# Designing a minibinder against a cold-shock domain protein

Our target was a protein containing a cold-shock domain, a small fold known for binding single-stranded nucleic acids. The site lay across its beta strands, where exposed phenylalanines formed a patch bordered by charged residues and loops.

Here is the target: MPTGKVKFYDDEKGFGFISSDDGQEVFLHASALPAGAVVKAGSRLEFGIADGKRGAQALSVRVLEAPPSLVKLKRKSADDMAIIVEDLVKLLDGIGANLRRGKYPDRAHGAKIAAVLRRVADDLDA

And here is the starting binder, a helical protein of 64 residues: SRARRRRGRRLFRVFAMAADLYEDEEEVEEVVEIFREVFREEGLGDIFEEEVREFLRERRRRRQ

A model of the two together, with the target as the first chain:
Amino acid sequence: MPTGKVKFYDDEKGFGFISSDDGQEVFLHASALPAGAVVKAGSRLEFGIADGKRGAQALSVRVLEAPPSLVKLKRKSADDMAIIVEDLVKLLDGIGANLRRGKYPDRAHGAKIAAVLRRVADDLDA
Amino acid sequence: SRARRRRGRRLFRVFAMAADLYEDEEEVEEVVEIFREVFREEGLGDIFEEEVREFLRERRRRRQ
């Protein structure tokens, strides 16, 4: 099946387009997305193409996983989660020590910490 | 160039499909503005401006 990247997607209007790997510009309507799917510029998709009188339109869209470093994985094994939680405890302990001295992490470090916390929360809540 | 015009026409069909989702001229104008910027970012702004006037004229004629 064809694959490509979302070049543009407007959530409010419910449309966008895909630049297929073979160089086509393919219309993407929200109705072609699986229920609950979220896409944005840069998302990789697998899709069918209906090539009608008006042009190429995406069908039966499946969102492809980004590399693991960019996509939150499905629920991890308990062993893997335990390792992550252990590392998180160490990280939070360091942050707590600095906070007791009146020091927040700088913005970049804080953003990284926040991303890890959100990811762990989502995995536990799954 | 010929390849550039070809890509511009493909992208214009995407615009046309988006615009055809709406009956209200105000909503269509919003789609026009969205795609004006999309075409500009792709280096195809001249092609969009060349094509969009005829598209809108034909659309209005069809609706009458």

The binder's first two helices covered the target's F8, F15, F17 and F27, with salt bridges to the target's K7, K13, E25 and R54 around the edge. All structures and binding outcomes here were computed, and none was measured.

1. We began with I34→Y, in the binder's second helix, where isoleucine rested against the target's F8. This mutation within the binding region was predicted to disfavor binding. The variant could not be placed reliably on the target, so we can only suppose that the larger, more polar tyrosine fitted poorly there.

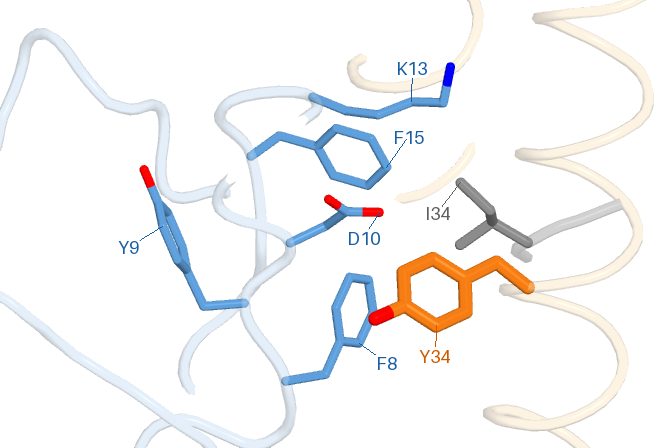
I34→Y, with the old side chain in gray, the new one in orange, and target residues including F8, K13 and F15 in blue. Only one of the repeated predictions is pictured each time, with dashes for its possible hydrogen bonds; a bond that most other predictions lack is treated as absent in the text.

2. Next came V31→E, at a valine lying on the target's F15. Applied to the running best, it strongly disfavored predicted binding. No dependable arrangement of the complex emerged. A likely reason is that a carboxylate is costly to remove from water and press against a phenyl ring.

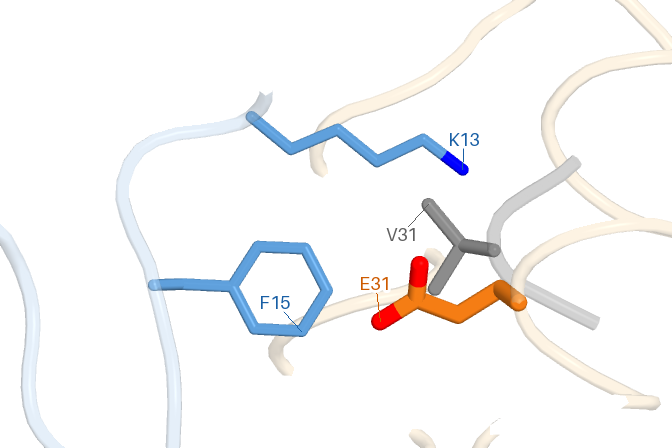
V31→E beside the target's K13 and F15.

3. M17→F took us to the first helix, where methionine touched the target's F27, R54 and G55. Here's what it did to this binder: it sharply lowered computed affinity. The new contacts were uncertain, but a rigid ring may have been unable to follow a surface that flexible methionine could.

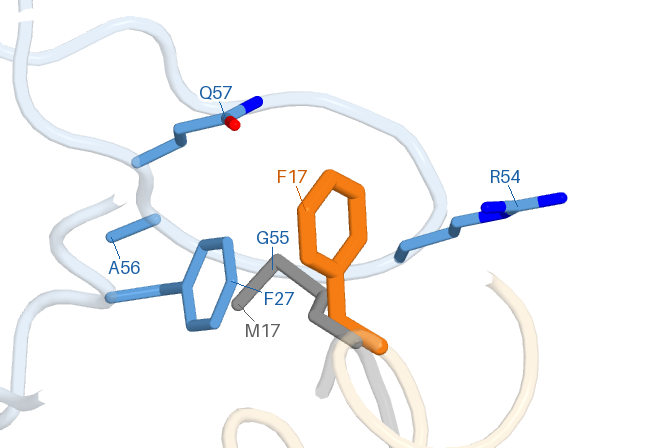
M17→F, laid onto the earlier design's pose, near the target's F27, R54 and G55.

4. V38→M replaced a second-helix valine that sat against the target's F8 and F17. With methionine in place, predicted binding fell, and the starting design remained the running best. There was no trustworthy pose to inspect. Both residues are hydrophobic, so length or shape was probably the issue.

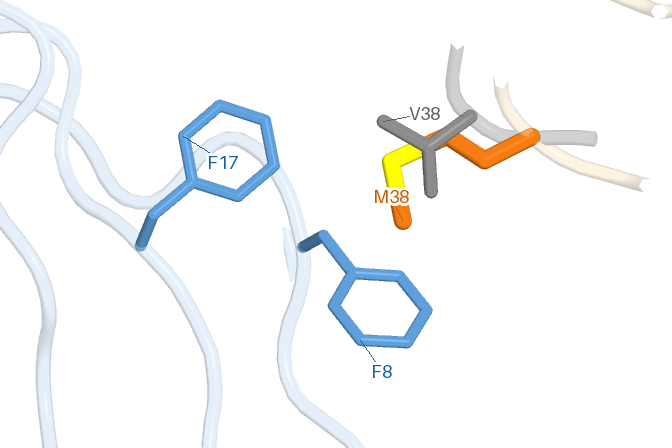
V38→M beside the target's F8 and F17.

5. M17→Q returned to the methionine on the target's F27, R54 and G55. So, this variant versus the running best: it was predicted to bind far tighter, and it was carried forward. Glutamine kept those contacts and added a hydrogen bond to the backbone of the target's A56. It apparently offered similar reach, with an amide tip that suited the exposed backbone.

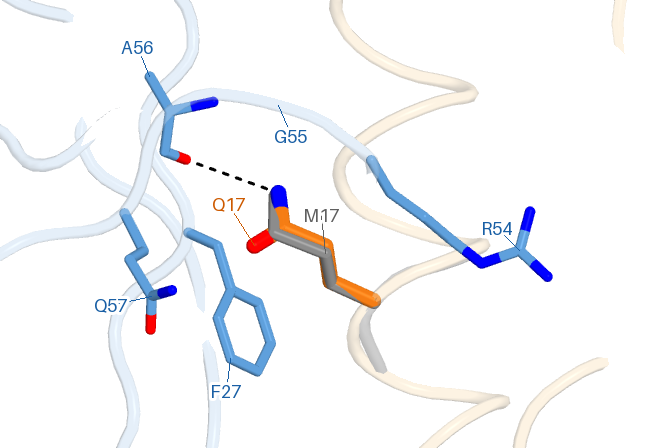
M17→Q among the target's F27, R54, G55 and A56.

6. V14→S changed a first-helix valine nestled against the target's F17, E25 and F27. This mutation in the middle of the binding region was computed to weigh heavily against binding. The binder found no convincing position. Small, polar serine presumably gave up hydrophobic packing that valine had supplied.

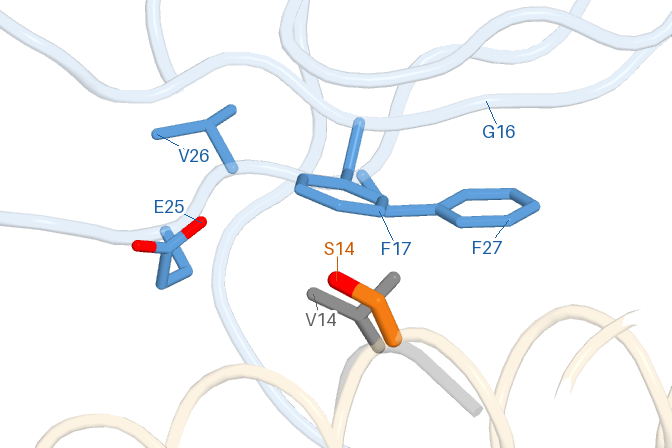
V14→S among the target's F17, E25 and F27.

7. D20→N neutralized a first-helix aspartate that lay against the target's R54 and formed a salt bridge with it. Applied to the running best, it disfavored modelled binding. Asparagine made no lasting target contact. Elsewhere, the binder's A16 and R62 lost their proximity to R54, while its R13 gained contact with the target's G55. The missing charge pair was the likeliest cause.

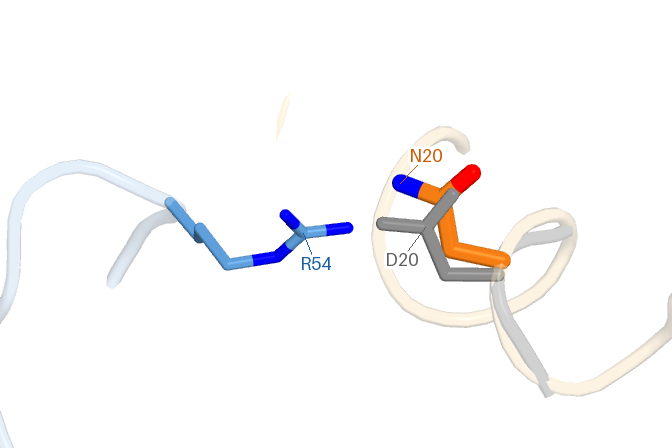
D20→N beside the target's R54.

8. V14→H put an imidazole where valine met the target's F17, E25 and F27. What did that do to this binder? It greatly lowered predicted affinity and left the binding geometry unresolved. Histidine is both wider and more polar than valine, and either property could have been responsible.

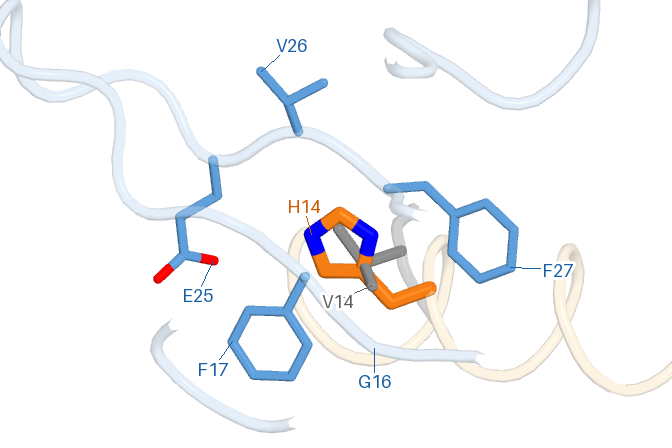
V14→H with the target's F17, E25 and F27.

9. Q17→A trimmed the glutamine that touched the target's F27, R54 and G55 and hydrogen-bonded to its A56. With alanine in place, expected binding fell, so glutamine stayed. Alanine still reached F27 and R54 but lost G55 and the hydrogen bond, supporting the idea that glutamine's length and polar tip mattered.

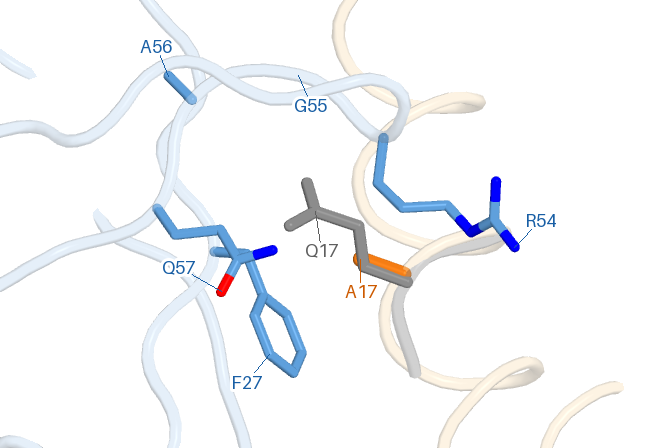
Q17→A among the target's F27, R54, G55 and A56.

10. R13→G removed a first-helix side chain that leaned on the target's R54. Set against the running best, the variant was predicted to bind tighter, and G13 joined Q17 in the design. Glycine only grazed R54. Although glycine usually costs a helix some stability, removing a positive charge beside the target's arginine may have more than compensated.

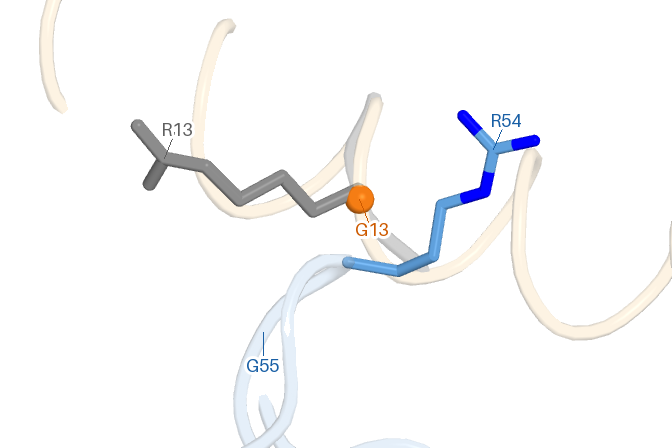
R13→G near the target's R54 and G55.

11. V31→F offered an aromatic ring in place of the valine on the target's F15. This change to the binding face was predicted to disfavor binding severely, and it gave no reliable complex. Taken with the glutamate result, it suggested that this position needed something compact as well as nonpolar.

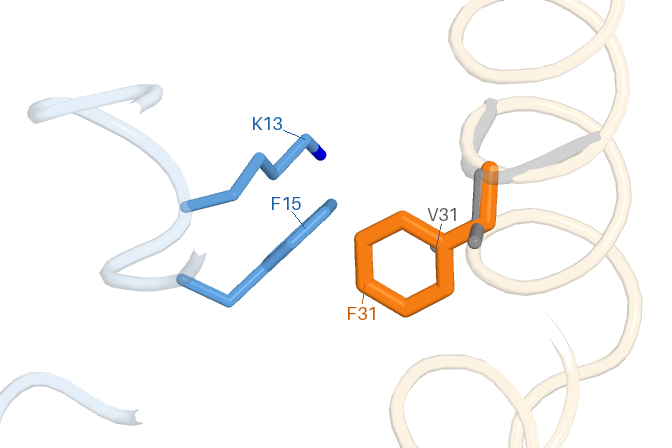
V31→F beside the target's K13 and F15.

12. D20→E lengthened the acidic side chain paired with the target's R54. Made in the running best, it reduced computed binding. Glutamate preserved the salt bridge but no longer packed against the arginine. Charge alone seemed insufficient, and the shorter aspartate probably gave a closer fit.

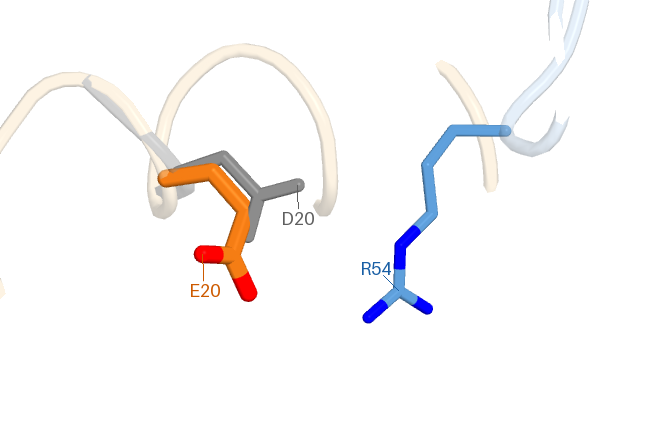
D20→E next to the target's R54.

13. D20→L exchanged that same aspartate, the partner of the target's R54, for a hydrophobic residue of similar shape. Here's what that did: it cut predicted affinity steeply. Leucine lay against R54 without a salt bridge, and the binder's A16 lost its contact with that arginine. Nonpolar packing apparently could not replace the charge pair.

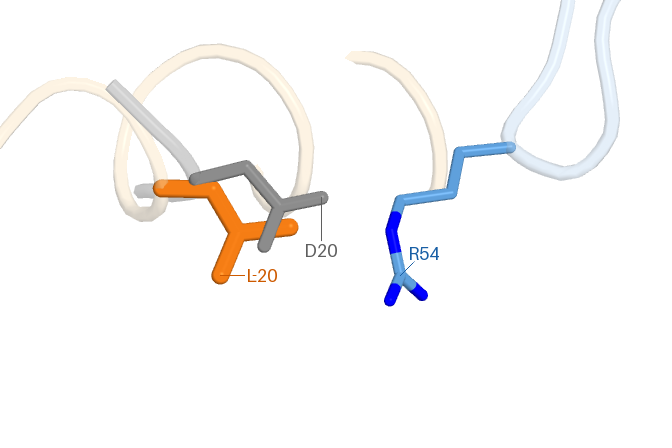
D20→L alongside the target's R54.

14. V14→W brought the largest side chain to the spot where valine touched the target's F17, E25 and F27. With tryptophan in place, modelled binding fell a long way. No credible pose was found, perhaps because the indole could not fit between the helix and the sheet.

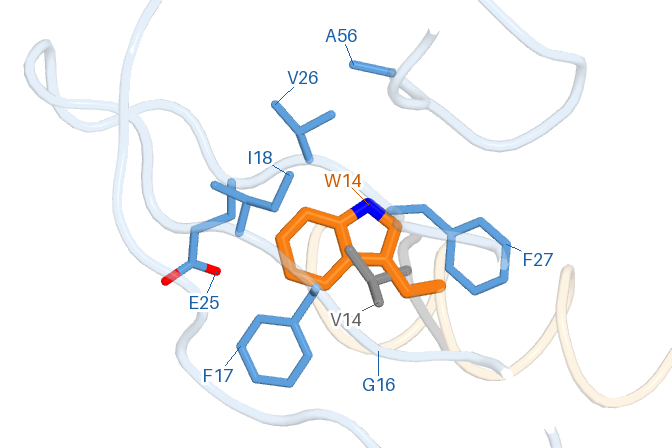
V14→W among the target's F17, E25, V26 and F27.

15. F35→W enlarged a second-helix ring that rested on the target's F15. So, this variant versus the running best: it was expected to bind tighter, and the mutation was kept. Tryptophan spanned the target's F8, F15, G16 and F17. The binder's A18, I34 and E42 gained packing against the target's F27, F15 and F17, respectively, while its L21 and E30 lost packing against the target's H29 and K13. Broader coverage of the aromatic patch plausibly outweighed those losses.

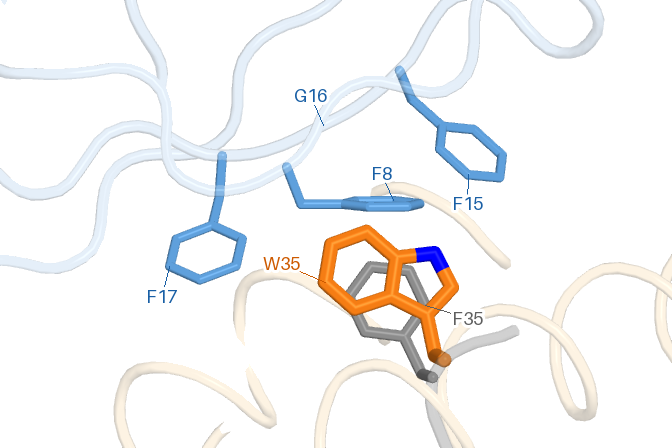
F35→W with the target's F8, F15, G16 and F17.

16. L21→Q altered a first-helix leucine that now only brushed the target's F15, F27 and H29. This mutation at the edge of the binding region strongly disfavored predicted binding, leaving the binder's placement in doubt. Such light contacts did not explain so large an effect.

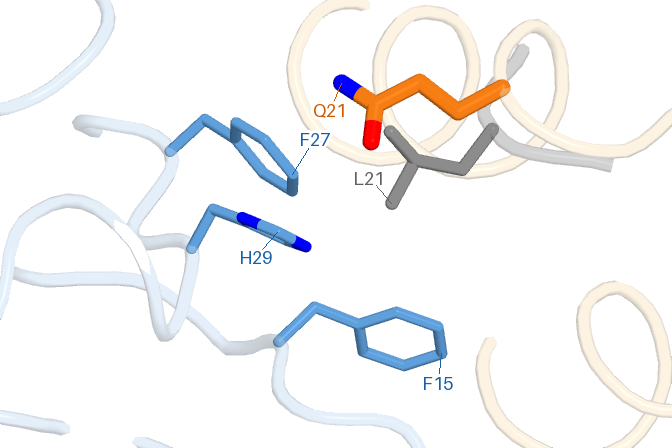
L21→Q, laid onto the earlier design's pose, near the target's F15, F27 and H29.

17. V14→I added one carbon to the valine, which now sat against the target's E25 and F27. Applied to the running best, it was predicted to weaken binding greatly. Isoleucine touched the target's F17 and V26 as well, and the binder's L21 regained the target's H29. However, the binder's R10 lost its hydrogen bond to the backbone of the target's G23, and W35 on the binder lost the target's G16. The extra bulk may have shifted the helices enough to spoil other interactions.

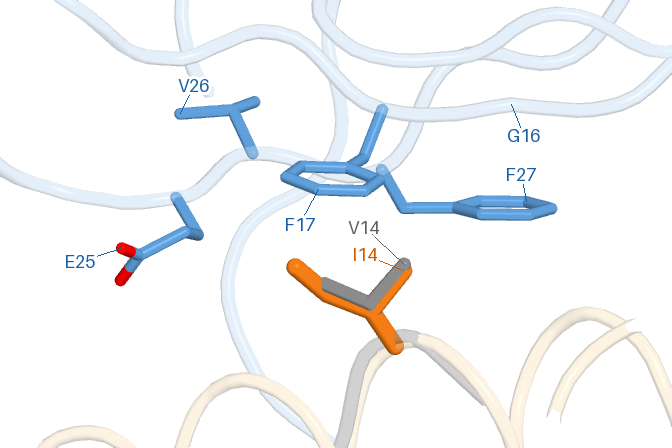
V14→I among the target's F17, E25, V26 and F27.

The best design overall combined M17→Q, R13→G and F35→W, and was predicted to bind far better than the start, with a confidently modelled interface.

Here is its sequence: SRARRRRGRRLFGVFAQAADLYEDEEEVEEVVEIWREVFREEGLGDIFEEEVREFLRERRRRRQ

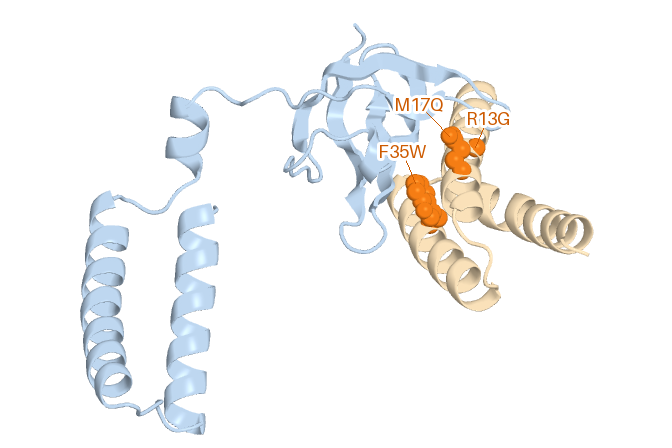
The whole final complex, with the target in pale blue, the binder in pale orange, and side chains that differ from the start as orange spheres.

So what did this target want from a binder? Over its phenylalanines, the predictions favored hydrophobic side chains of the appropriate size: valine at binder positions 14, 31 and 38, isoleucine at 34, leucine at 21 and a broad tryptophan at 35. Position 14 looked especially demanding, since even isoleucine fared much worse despite touching more of the target.

Around that patch, the predictions favored glutamine at binder position 17, reaching the backbone of the target's A56. Beside the target's R54, they preferred aspartate at binder position 20 and glycine over arginine at 13. The modelled interface also held salt bridges from the binder's R7 and R10 to the target's E25, and from the binder's E30 and E42 to the target's K13 and K7, though no mutation tested these.

The predictions argued against polar replacements at binder positions 14, 21 and 31, against aromatic rings at 14, 17, 31 and 34, against a longer side chain at 38, and against lengthening or neutralizing the aspartate at 20.